The target is dihydrofolate reductase from Lentisphaera: MLSLISAMDKNGLIGTGKALPWKVEEEYQRYLDTVKGKKIIVGRKTFEISGLDLKDEQVHILSSRSQGTNYYNNIEDAIKACGENDIFVTGGAEVYKLAMPHADRLYISVIKGDYEGSIYFPNIDANIWEVQHHEELPEYDYYIYRKKG

The starting design is an 81-residue minibinder: NAEKKAAETAIRNEALRINFKYHPSLPPDRKELLRQRRLVVYGHLDEVLDYVDSDDPKDQKKAAKALKNARKALKKVKAVV

The two are predicted to dock like this:
Amino acid sequence: MLSLISAMDKNGLIGTGKALPWKVEEEYQRYLDTVKGKKIIVGRKTFEISGLDLKDEQVHILSSRSQGTNYYNNIEDAIKACGENDIFVTGGAEVYKLAMPHADRLYISVIKGDYEGSIYFPNIDANIWEVQHHEELPEYDYYIYRKKG
Amino acid sequence: NAEKKAAETAIRNEALRINFKYHPSLPPDRKELLRQRRLVVYGHLDEVLDYVDSDDPKDQKKAAKALKNARKALKKVKAVV
């Protein structure tokens, strides 16, 4: 199973090219709990900016320019490297776009507040995706989407 | 230039190895310091990649300078841990 997981503002903002403009500790801990023991696919810049609290064996880094341990130059090879394990794609925007055709679930945290930036999550097509689960929490709304049909 | 590309890769892999080995066990302020110092390394390495494939001798000098700066920045990363 491949899932996209993202935190965003109400307009779909996921980044500014630098550190995120919000800090919601409960949401970050939920993210870590959700991906614990799972395989991760992440874009090089997003990984490098984030400094994630993840284990080496979890992480698969997409890059067209860089090579090395844990690096893959296309999403299909990264998915193959994950084997039979559940996969979470953690960003950025271009990686979400590449992964969307492969996705079975979307895990979306909508952070409360208004933020400025230039990097957005891909449009969630309501003809394809439906809300399976919703929680309203003090600092964010949490959604799990599944494909319709 | 293949030599500069190999050096870029080696530095990037070392920064990655340090992150995976030490970051999870660091206190929050040291995690942030490590992250900030790694970003400086990555910035210089991206500069290497911007110039390394050019046939222009001036661009090759820029790539070589960026590699030198990346090595200096990597020492500062190692000093966090």

The site includes a target helix bearing R44, F47, E48 and I49, the loop S50 to K55, nearby D56, the strand residues V59 and I61, and the loop R65 to Y71. Two binder helices face it, the first presenting R12, L16, F20 and H23, the second R35, Y42 and L49, among others.

All structures and binding effects here are computed, not measured, and could be mistaken. Each step makes replacements in the incumbent, the best binder so far.

Is T9Y/F20I an upgrade?

Prediction: No, a large downgrade. In the incumbent, T9 rests against target Q67, and F20 against target F47, K55, D56 and V59. The variant cannot be placed reliably on the target, and neither replacement can be singled out.

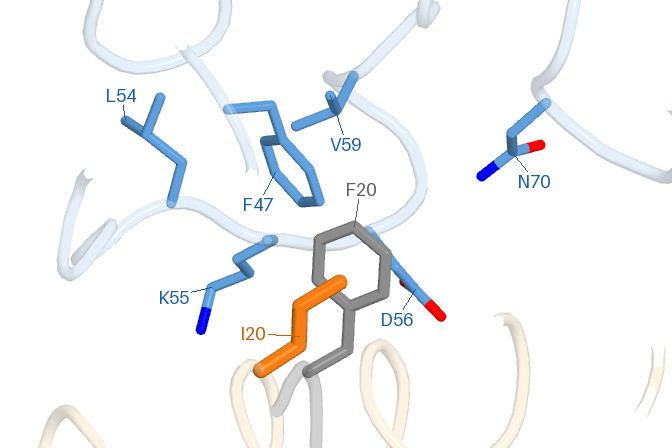
F20I near target F47, D56 and V59, with the old side chain gray, the new one orange and target residues blue. Here and below, any dashes link polar atoms that lie close in one sampled model; some don't hold up in repeat predictions, and the text doesn't count them.

Is binding stronger or weaker with F20L?

Prediction: Weaker. Leucine keeps contact with target D56 but loses F47, K55 and V59. Though hydrophobic, it apparently cannot cover the same surface as an aromatic ring.

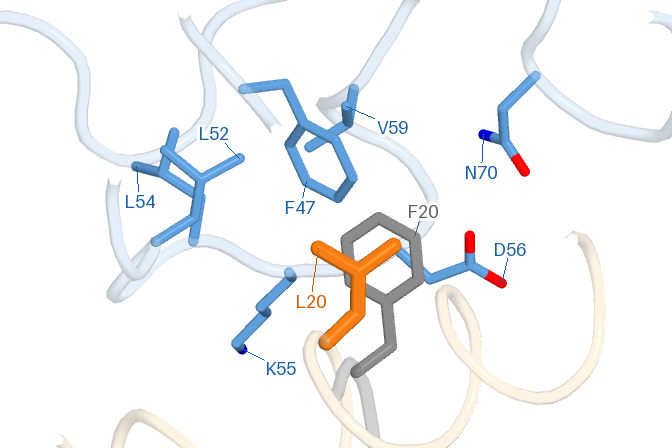
F20L beside target F47, K55, D56 and V59.

Does F20Q make this a weaker binder?

Prediction: Yes, weaker. Glutamine hydrogen-bonds to target D56 but gives up the ring's packing, which the polar contact seems unable to repay. The starting design remains the incumbent.

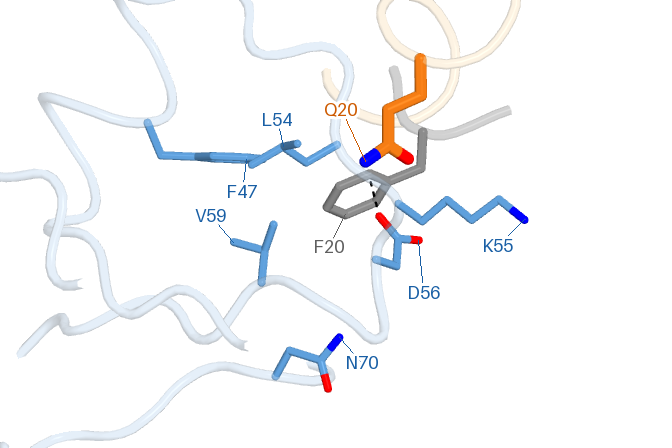
F20Q with target F47, D56 and V59.

What happens to binding with N19R/L49E?

Prediction: It probably improves, and both replacements carry forward. On the first helix, N19 only grazes target F47 and L52, whereas the longer arginine lies against F47 and hydrogen-bonds to its backbone and to S50. On the second, E49 trades leucine's contacts with target R65 for a salt bridge to target R44. Either could be responsible.

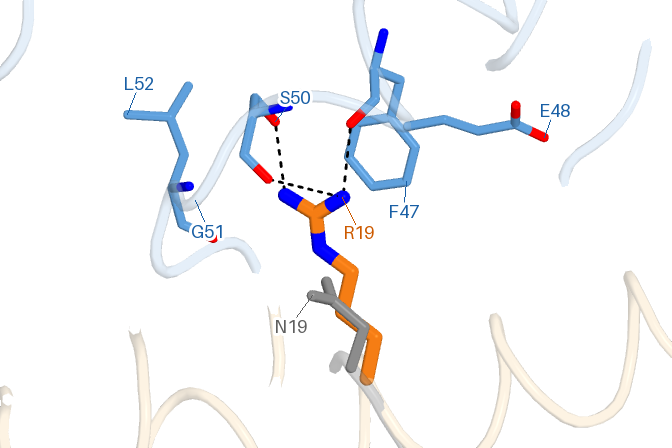
N19R near target F47, S50 and L52.

Does R12L/L16F improve binding, or is it a liability?

Prediction: It's a liability. L12 touches target Y71 but forfeits arginine's salt bridge to target E48. F16 keeps target F47, I61 and N70 while exchanging Y71 for D56. The lost bridge is a plausible cause, though the larger ring may also contribute.

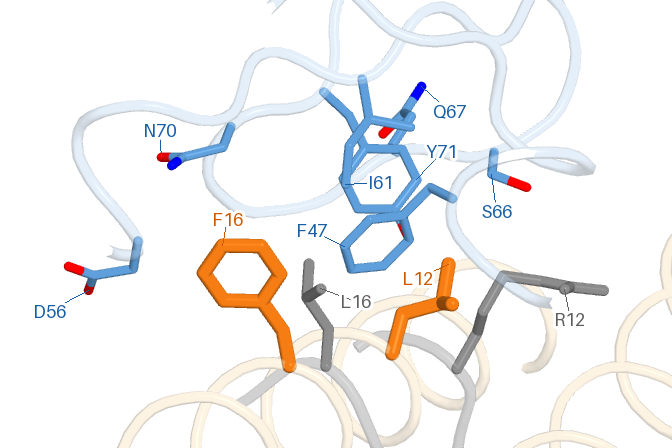
R12L/L16F among target F47, I61, N70 and Y71.

Is R30K an upgrade?

Prediction: No, more of a sidegrade, so R30 stays. Neither side chain makes lasting contact with the target from this second-helix position, and the positive charge is preserved.

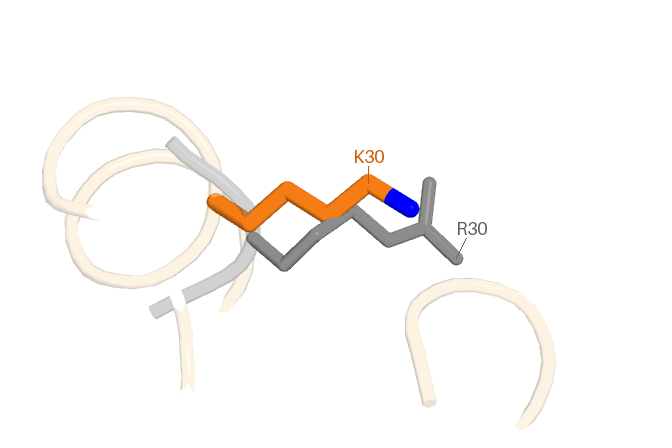
R30K, with no target residue close enough to draw.

Which word fits binding with R12D, stronger or weaker?

Prediction: Weaker, by a wide margin, with no dependable bound arrangement. R12 pairs with target E48 despite lying close to the positive target R44. Aspartate is short and negative, so it probably loses that reach and may repel E48.

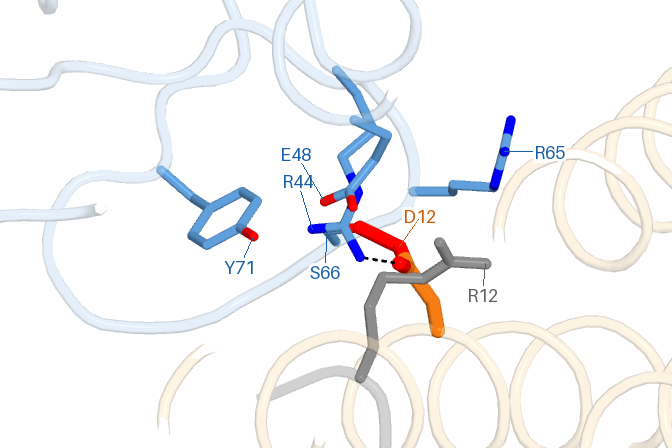
R12D near target R44, E48 and Y71.

Does R19K weaken binding?

Prediction: Yes, it does. Lysine still lies against target F47, but a hydrogen bond to the target's L52 backbone replaces those to F47 and S50. Charge alone seems insufficient: arginine's branched tip can donate hydrogen bonds across a wider span.

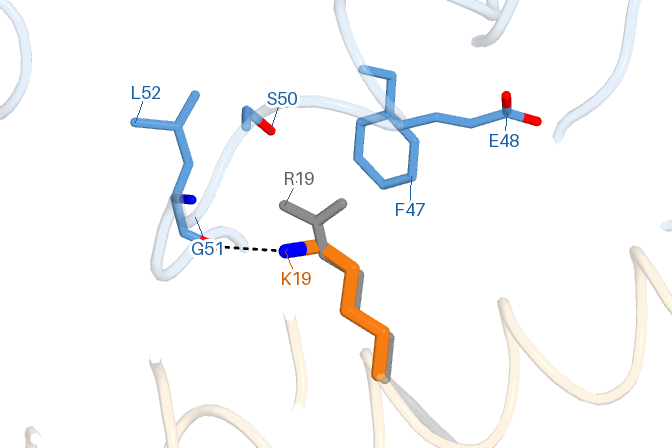
R19K beside target F47, S50 and L52.

What happens when the binder carries R35Y/E49D?

Prediction: Binding probably deteriorates sharply. Y35 keeps arginine's hydrogen bond to the target's I49 backbone and adds packing on I49 and G51. D49 pairs with target R65 instead of R44. Meanwhile, binder R19 loses its hold on target F47 and bonds to the L52 and L54 backbone, a shift that may outweigh the added packing.

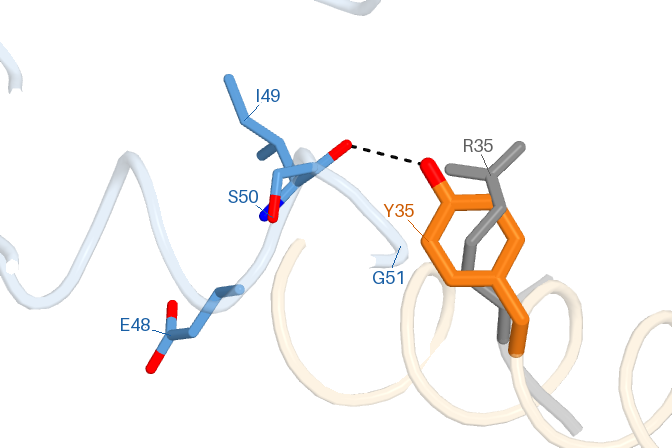
R35Y against target I49, S50 and G51.

Is K4L a help to binding or a liability?

Prediction: It improves binding, and L4 joins the incumbent. Neither lysine nor leucine steadily touches the target from this spot early in the first helix, so contacts do not explain the gain.

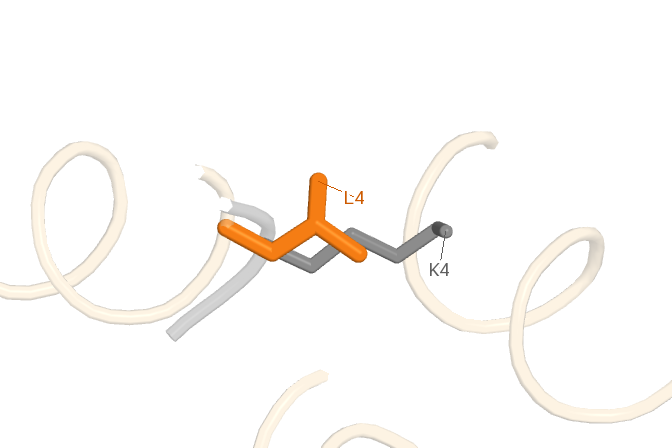
K4L, with no target residue within drawing range.

Is R12K/L16F an upgrade?

Prediction: No, a severe downgrade, leaving no credible model of the complex. In the incumbent, R12 bridges to target E48 and L16 nestles among target F47, I61, N70 and Y71. The same F16 fares less badly alongside L12, so positive charge at position 12 does not appear sufficient.

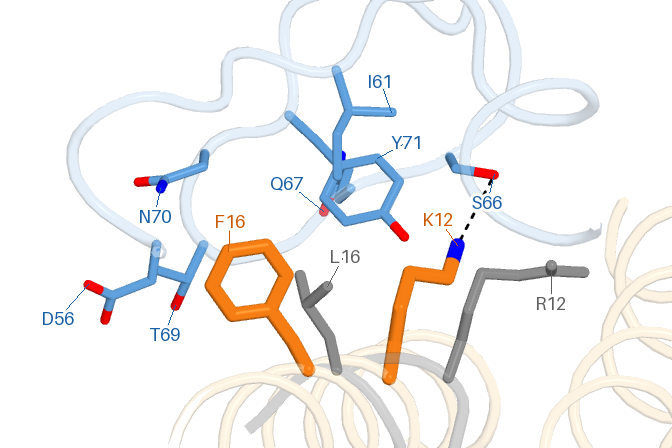
R12K/L16F near target I61, S66, N70 and Y71.

Is the R19L/Y42K variant's binding stronger or weaker?

Prediction: Much weaker, and its placement is uncertain. Leucine cannot make R19's side-chain hydrogen bonds to target F47 and S50, while lysine removes the ring resting on target E48. Their separate costs are unknown.

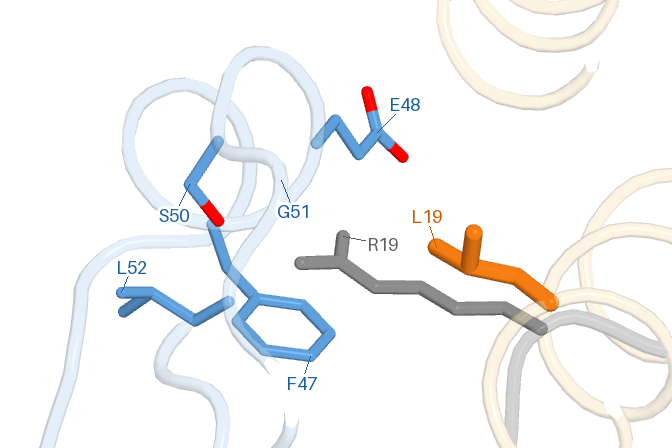
R19L laid onto the earlier design's pose, near target F47, S50 and L52.

Does F20L/E49L make the binder weaker?

Prediction: No, binding is about unchanged, and the incumbent stays. L20 again retains only target D56. L49 gives up the salt bridge to target R44 but recovers packing and a backbone hydrogen bond with target R65. Since F20L alone hurts in the starting design, L49 may be compensating.

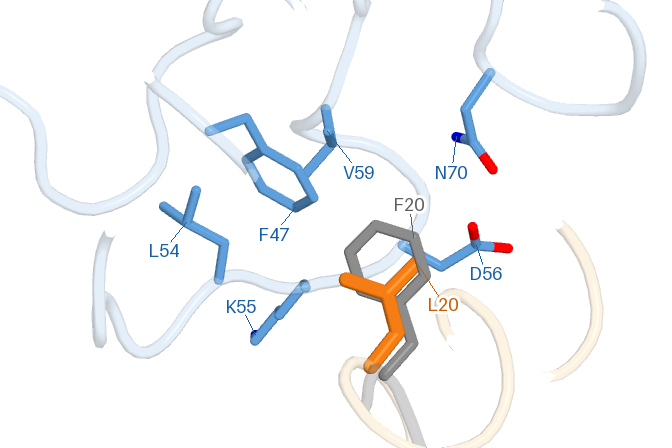
F20L alongside target F47, D56, V59 and N70.

What becomes of binding with R35W/E49W?

Prediction: It probably deteriorates greatly. W35 spreads over target I49, S50 and G51, with its hydrogen bond moving from the I49 backbone to that of S50. W49 leans on target R65, abandoning the bridge to R44. As with R35Y/E49D, binder R19 leaves target F47, suggesting that a ring at position 35 may disturb it.

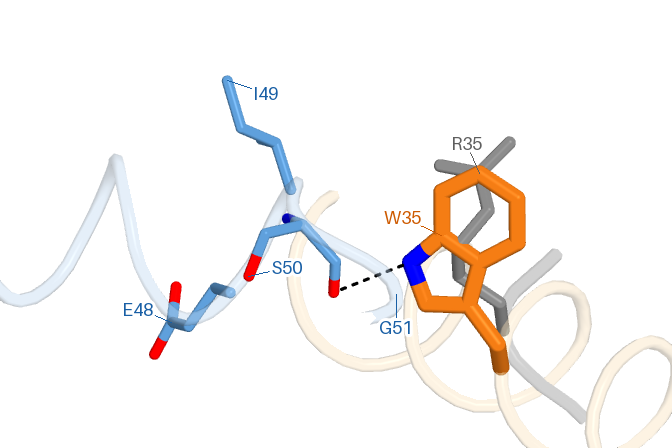
R35W over target I49, S50 and G51.

Does H23S/E49L improve binding, or hinder it?

Prediction: It improves binding, and both replacements are kept. Near the end of the first helix, serine preserves histidine's hydrogen bond to target D53 while shedding its packing and its bond to target G51. L49 again trades target R44 for R65. Binder F20 gains target L54 but loses N70, and binder R12 bonds to target S66. The credit cannot be divided.

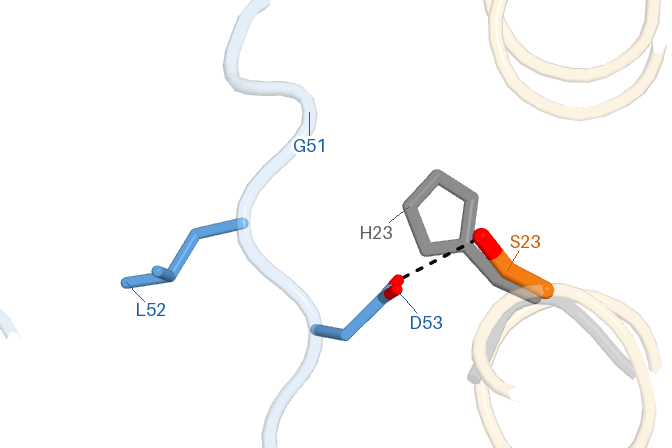
H23S beside target G51, L52 and D53.

Is L16Q/R35T an upgrade?

Prediction: No, a major downgrade. Q16 keeps target F47 and hydrogen-bonds to Y71, but loses leucine's packing on I61, N70 and Y71. The short T35 no longer bonds to the target's I49 backbone. Both losses could matter.

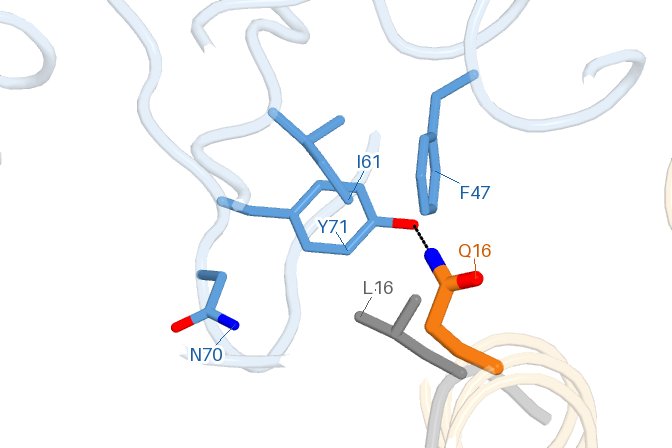
L16Q among target F47, I61, N70 and Y71.

The best design overall carries K4L/N19R/H23S, with leucine restored at position 49. It has a confidently modelled interface and is predicted to bind far better than the start.

Its sequence is: NAELKAAETAIRNEALRIRFKYSPSLPPDRKELLRQRRLVVYGHLDEVLDYVDSDDPKDQKKAAKALKNARKALKKVKAVV

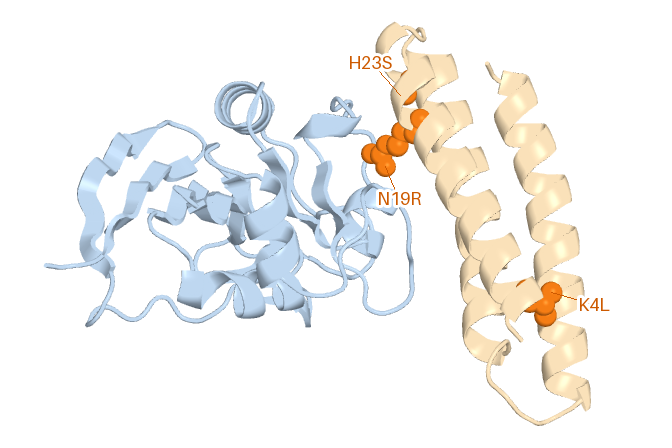
The whole complex, with the target pale blue, the binder pale orange and side chains that differ from the start as orange spheres.

Against this target, the predictions favor a hydrophobic center around target F47, V59 and I61, supplied by an aromatic F20 and a compact L16. They favor arginine at binder position 12 to reach target E48, and at 19 to hydrogen-bond along the target backbone from F47 to L52.

At the edges, with evidence only from paired replacements, they favor R35 against the target's I49 backbone, a small polar S23 by target D53, and L49 on target R65. L4 is favored for reasons the contacts leave open. They argue against lysine as a stand-in for R12 or R19, an acid at 12, smaller side chains at 20 and, less certainly, rings at 35 or either phenylalanine or glutamine at 16.